Side-chain edits to a minibinder against a bacterial DNA mismatch endonuclease

Target, DNA mismatch endonuclease (patch repair protein): MKRIRRRDTAPELLVRAWLWRRGTRFTTHNGDLPGSPDLANRSKRWGIFVHGCFWHGHEGCKKATVPKRNNSFWVEKIAGNRARDLKKEKALGELGFKVLVVWQCEAERLGGDRTIERKLLSLLPHPPRRVGQ

Starting binder, 68 residues: QEIYEFIVEIPFEDYKVKYPPDSDELEETLEDFSKLAIKKGKNQIVDVGGYRYILTPSGRVRVFRLIQ

Folding the sequences together gives this model.
Amino acid sequence: MKRIRRRDTAPELLVRAWLWRRGTRFTTHNGDLPGSPDLANRSKRWGIFVHGCFWHGHEGCKKATVPKRNNSFWVEKIAGNRARDLKKEKALGELGFKVLVVWQCEAERLGGDRTIERKLLSLLPHPPRRVGQ
Amino acid sequence: QEIYEFIVEIPFEDYKVKYPPDSDELEETLEDFSKLAIKKGKNQIVDVGGYRYILTPSGRVRVFRLIQ
């Protein structure tokens, strides 16, 4: 049975604050959408998954070390999370949603790192293309 | 060489209410290790987020914070 998330994470709140400051509308607790994205906009058809770097195994990130104590448990736990992540992203993408993953370390850099801000901006709807240009 | 500051020792069920974990993953992990401690009859140690959690066979949790 899928566990229903009972609380918002600190990285998720950072992403929400950034979106809110731009006047972007979104929903939270999207358990009724395939993939259950942390943040979504159904009419604009985008979804955001906000992942803790440690728990979801952010490759190349200093926050994503695998503990030596009980190593096989942690290897299995993180691998299971990553497999579930891929299934969730695929499920939402198959509905035609634009999907973005925001890692904890990226969320923490919002307001000072243009790379993650550009990823978020690219998710938002573009103005209509000019015809006959 | 690591130094830990003792924080609290209480029944794990009370800990979850008084000090709810800040993530679902942490809560699930502590629950898994608590069940394992009971099943194996041995303390289980979980080091994450600058804290050490010791889940005991008696269903308690002992929490420490890493100082250095």
């Amino acid at each position: 049975m899928k566990r229903i998330r009972r609380r918002d994470t600190a990285p998720e709140l950072l992403v929400r604050a950034w979106l809110w400051r731009r006047g972007t509308r979104f929903t939270t607790h999207n358990g009724d959408l395939p993939g259950s994205p942390d943040l979504a906009n159904r009419s604009k058809r985008w979804g955001i998954f906000v992942h803790g770097c440690f728990w979801h195994g952010h490759e190349g990130c200093k926050k994503a070390t695998v503990p030596k104590r009980n190593n096989s448990f942690w290897v299995e736990k993180i691998a299971g999370n990553r497999a579930r992540d891929l299934k969730k992203e695929k499920a939402l993408g198959e509905l035609g949603f634009k999907v973005l993953v925001v890692w904890q370390c990226e969320a923490e850099r919002l307001g000072g790192d243009r790379t993650i801000e550009r990823k978020l901006l690219s998710l938002l709807p573009h103005p209509p293309r000019r015809v006959g240009q | 060489q690591e130094i830990y500051e003792f924080i609290v020792e209480i029944p794990f069920e009370d800990y979850k209410v008084k000090y709810p974990p800040d993530s679902d993953e942490l809560e699930e992990t502590l629950e898994d290790f608590s069940k394992l401690a009971i099943k194996k009859g041995k303390n289980q140690i979980v080091d994450v987020g600058g804290y050490r959690y010791i889940l005991t066979p008696s269903g308690r949790v002992r929490v420490f914070r890493l100082i250095q």

The site on the target includes Phe54, Trp55, His56, Phe73, Trp74, Lys77 and Asn81 in helices, and Pro67, Arg69 and Asn70 in loops. The binder faces it mainly with its second helix and second strand. Every structure and outcome here is computed, with no laboratory measurement behind it. Each design is made from, and compared with, the best one so far, called the parent.

Is F33Q, in the binder's second helix, beneficial, detrimental or neutral?

Result: Detrimental, by prediction. The parent's Phe33 rests against target Asn70 and Phe73, and with glutamine the binder has no reliably placed pose. A flexible polar side chain is probably a poor substitute for a ring beside another ring.

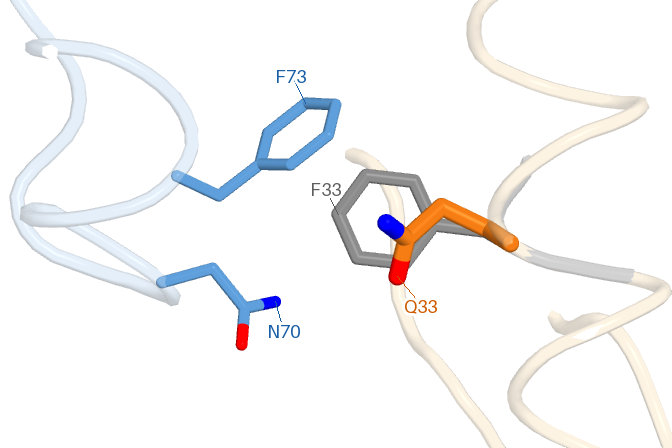
F33Q overlaid on the parent's pose, with the old side chain gray, the new one orange, and target Asn70 and Phe73 blue. These views use one predicted model apiece and draw its polar contacts as dashes; the text follows the consensus of the predictions, so the two can differ.

Should E28L, in the same helix, take priority when choosing binders to make?

Result: No, predicted binding falls. Binder Glu28 forms a salt bridge with target Lys77, which leucine cannot do. That loss may be the cause, though this design's placement is uncertain.

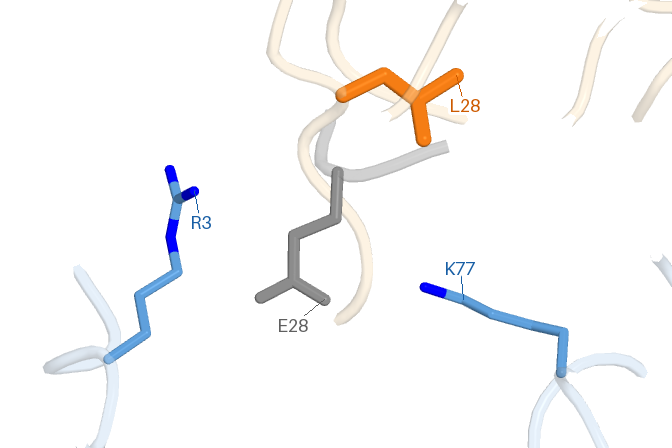
E28L overlaid on the parent's pose, with target Arg3 and Lys77.

Does G49P, in the loop after the second strand, affect binding?

Result: It seems to: predicted binding improves. Binder Gly49 has no lasting contact, whereas proline lies against target Phe54. Its ring adds nonpolar surface and may also stiffen the loop. G49P is carried forward.

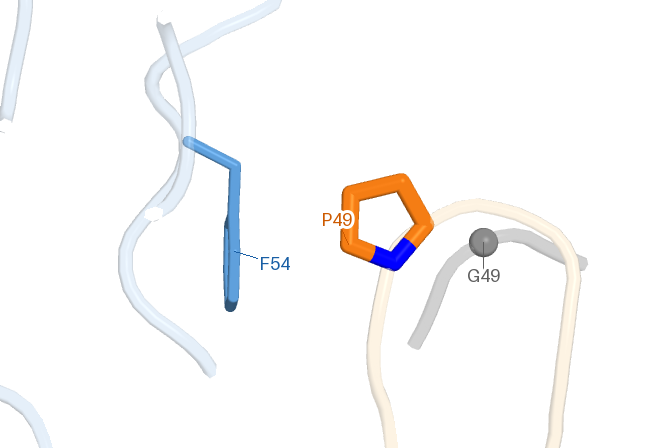
G49P with target Phe54.

Is P49D, at that same loop position, worth synthesizing for tighter binding?

Result: No, it is expected to bind far worse. The proline that meets target Phe54 is gone, and no dependable pose emerges. Aspartate probably pays heavily to shed water beside an aromatic surface.

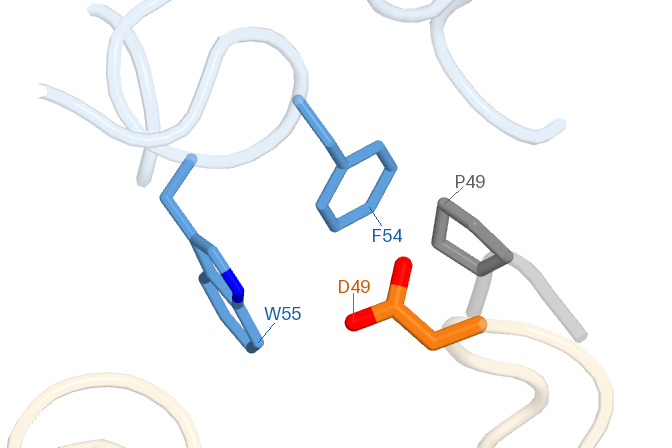
P49D with target Phe54 and Trp55.

Is it fair to say that V48E, in the second strand, outperforms the parent?

Result: No, it is predicted to underperform by a wide margin. Binder Val48 nestles among target Phe54, Trp55 and Trp74, while the glutamate design cannot be placed with confidence. Burying a charge among these rings is the likely problem.

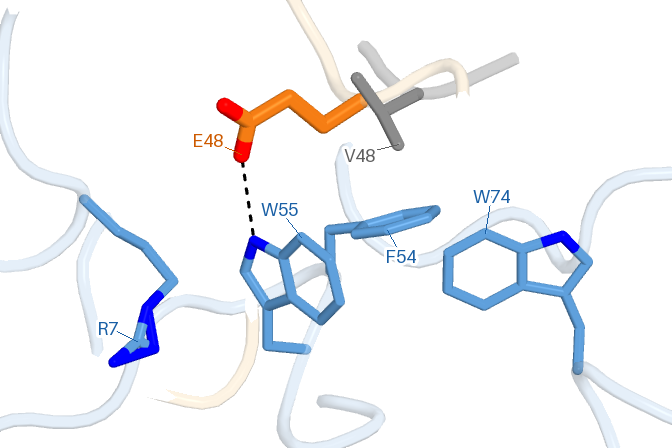
V48E with target Arg7, Phe54, Trp55 and Trp74.

Does I45D, earlier in that strand, undermine what the parent does well?

Result: Yes, modelled binding weakens. Binder Ile45 lies against target Arg69 and makes a backbone hydrogen bond to target Asn70. Aspartate keeps both contacts and adds a salt bridge to that arginine, so the contacts alone do not explain the decline. Perhaps an exposed ion pair cannot repay the loss of isoleucine's nonpolar bulk and preference for strands.

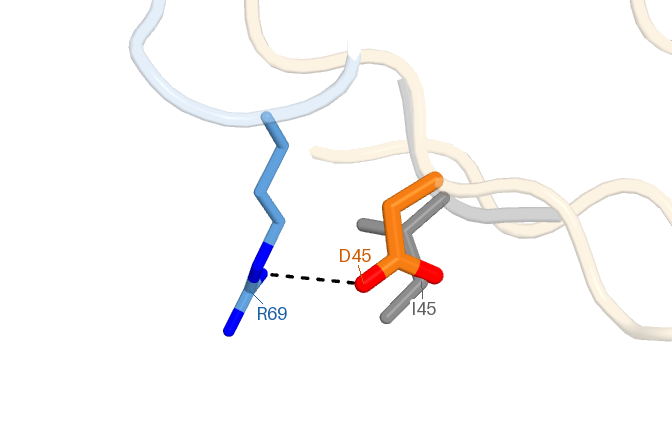
I45D with target Arg69.

Which label fits F33Q now that the parent carries Pro49: beneficial, detrimental or neutral?

Result: Detrimental again in the prediction. Where binder Phe33 meets target Asn70 and Phe73, glutamine only grazes the latter. Binder Thr29 also loses its contact with target Trp74, suggesting that the ring helps seat the surrounding helix.

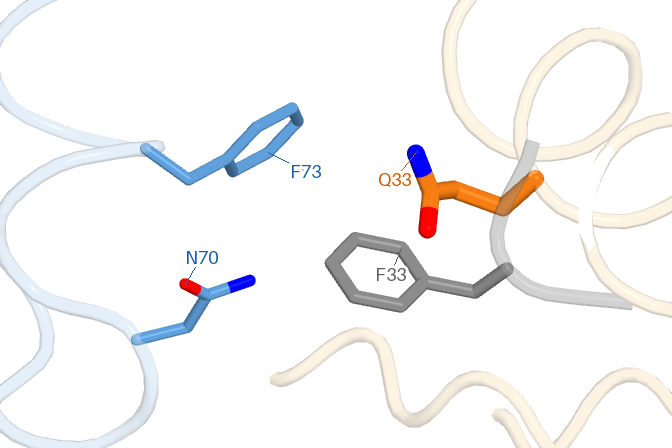
F33Q with target Asn70 and Phe73.

Should R52Q, in the third strand, move up the list of binders to make?

Result: There is no particular reason; predicted binding is about the same. Binder Arg52 sits near target Arg69, another positive charge, which glutamine merely brushes. Any repulsion there appears to cost little, and the parent keeps arginine.

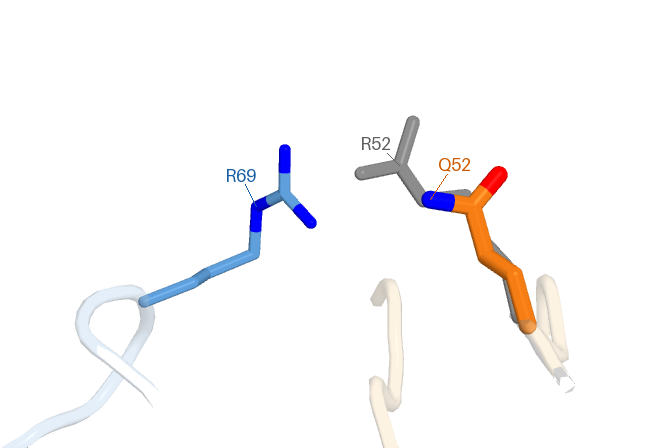
R52Q with target Arg69.

Does V46R, in the second strand, change how the binder holds the target?

Result: It seems to: computed binding weakens sharply. Binder Val46 presses against target Trp74, and the arginine design finds no convincing pose. A long, charged side chain probably fits poorly in the space a compact valine fills.

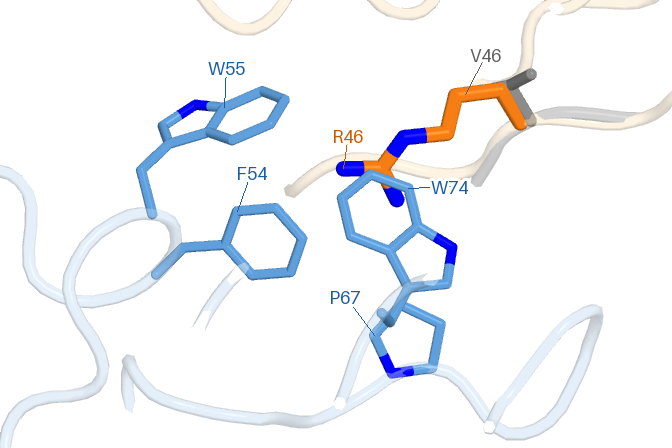
V46R overlaid on the parent's pose, with target Phe54, Trp55, Pro67 and Trp74.

If tighter binding is the goal, is D32F in the second helix worth making?

Result: Likely yes; predicted binding rises. Binder Asp32 has no consistent partner, but phenylalanine reaches target Phe73, plausibly extending the aromatic packing of binder Phe33 next door. A salt bridge also appears between binder Asp24 and target Arg6. The parent now carries G49P + D32F.

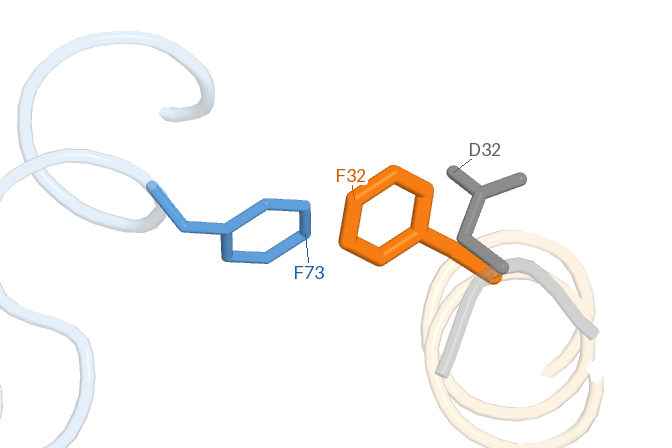
D32F with target Phe73.

Does D24Y, near the start of that helix, outperform the new parent?

Result: No, the two are predicted to be on par. Binder Asp24 gives up its salt bridge with target Arg6, and tyrosine only skims target Arg5. The bridge from binder Glu27 to target Arg3 goes too, so neither pairing seems important. The edit is not kept.

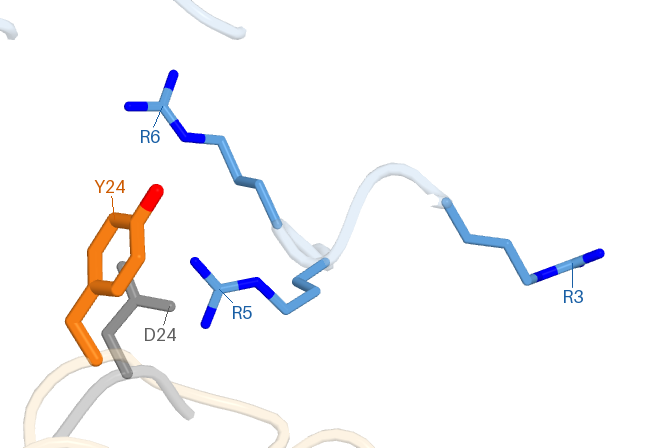
D24Y with target Arg3, Arg5 and Arg6.

Does L26P, within the same helix, undermine the parent's hold?

Result: Yes, it is expected to bind less well. Proline still touches target Trp55, as binder Leu26 does, but the pose shifts and the salt bridges to target Arg3 and Arg6 disappear. Proline lacks the backbone hydrogen-bond donor that helices use and may distort this one.

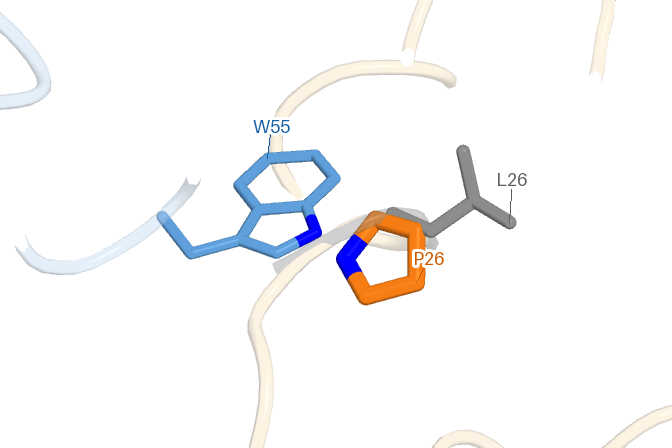
L26P with target Trp55.

Is P49G, which restores the loop's starting residue, beneficial, detrimental or neutral?

Result: Detrimental, as modelled. Glycine gives up proline's contact with target Phe54, and the bridges to target Arg3 and Arg6 are lost. Since D24Y loses those bridges without evident cost, the proline's packing or rigidity is the likelier explanation.

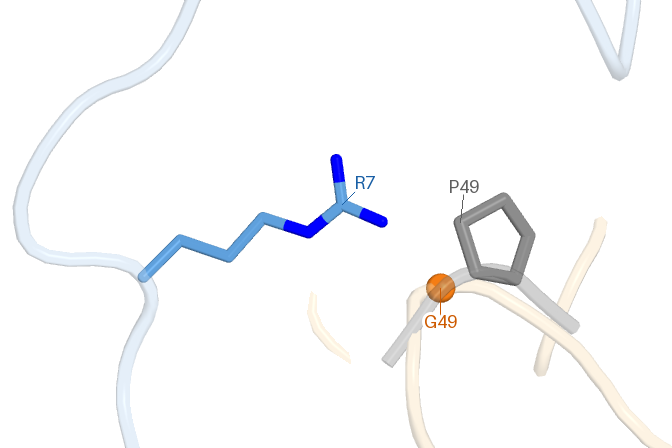
P49G with the parent overlaid on the new pose, showing target Arg7.

Does F33R, in the second helix, deserve priority?

Result: No, predicted binding falls steeply. Arginine keeps binder Phe33's contact with target Phe73 but not with target Asn70, and binder Glu27 loses its bridge to target Arg3. Together with F33Q, this suggests that a polar or charged side chain cannot stand in for the ring merely by reaching the target.

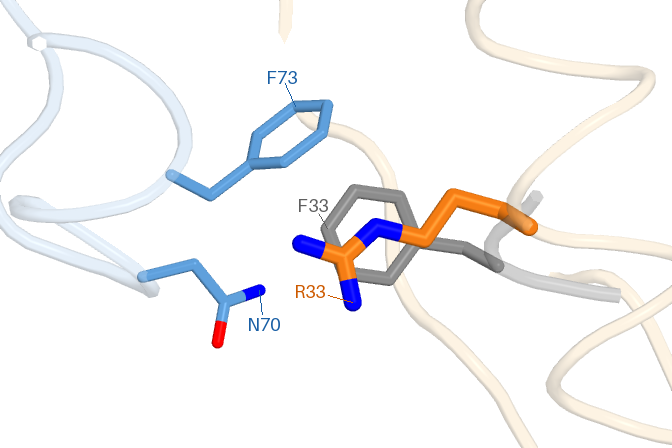
F33R with target Asn70 and Phe73.

Does E27D, which shortens an acidic side chain on that helix, affect binding?

Result: It does not appear to in the prediction. Binder Glu27 pairs with target Arg3, while aspartate finds no regular partner, and binder Asp24 also parts from target Arg6. Once more these bridges look dispensable. The parent stays.

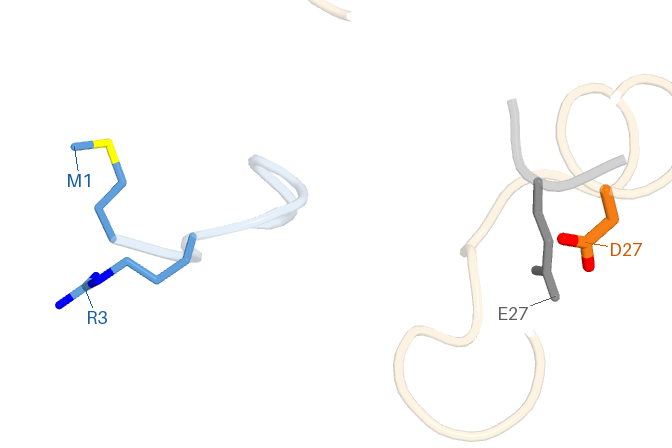
E27D with target Met1 and Arg3.

Is E25D, the same shortening two positions earlier, worth synthesizing?

Result: Likely yes; it is predicted to bind better. In the parent, binder Glu25 leans on target Trp55. Aspartate keeps that contact, packs against target Lys77 with a salt bridge, and hydrogen-bonds to target Asn81. The shorter chain seems to put its carboxylate where both polar partners can reach it. E25D is kept.

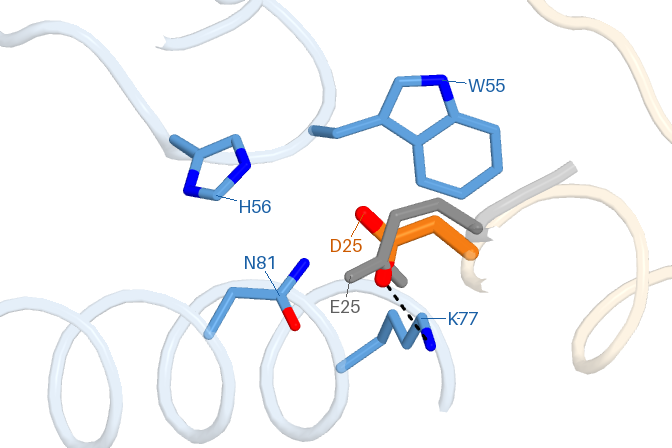
E25D with target Trp55, His56, Lys77 and Asn81.

The best design overall is E25D + D32F + G49P, predicted to bind far better than the start and with a confidently modelled interface.

Its sequence: QEIYEFIVEIPFEDYKVKYPPDSDDLEETLEFFSKLAIKKGKNQIVDVPGYRYILTPSGRVRVFRLIQ

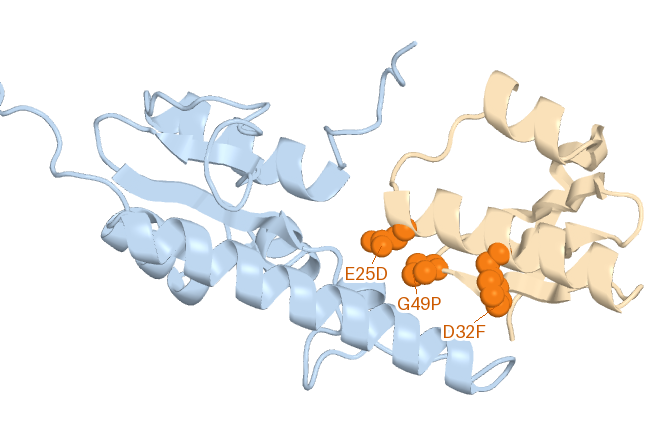
The whole final complex, with the target pale blue, the binder pale orange and the side chains changed by E25D + D32F + G49P as orange spheres.

The predictions favor a binder that covers the target's aromatic rings with nonpolar side chains. On the binder's strand and loop, that means compact Val46, Val48 and Pro49 over target Phe54, Trp55 and Trp74, with binder Ile45 beside target Arg69. On the helix, binder Phe32 and Phe33 supply rings for target Phe73, while binder Leu26 and Thr29 meet target Trp55. Acidic residues are favored at binder positions 25 and 28, where both pair with target Lys77 and a short aspartate at 25 also reaches target Asn81.

Binder positions 24, 27 and 52 tolerate the edits tried. The predictions disfavor the charges tried at binder positions 33, 45, 46, 48 and 49, even when a new salt bridge forms, along with glutamine at 33, leucine at 28, glycine at 49 and proline in the helix at 26.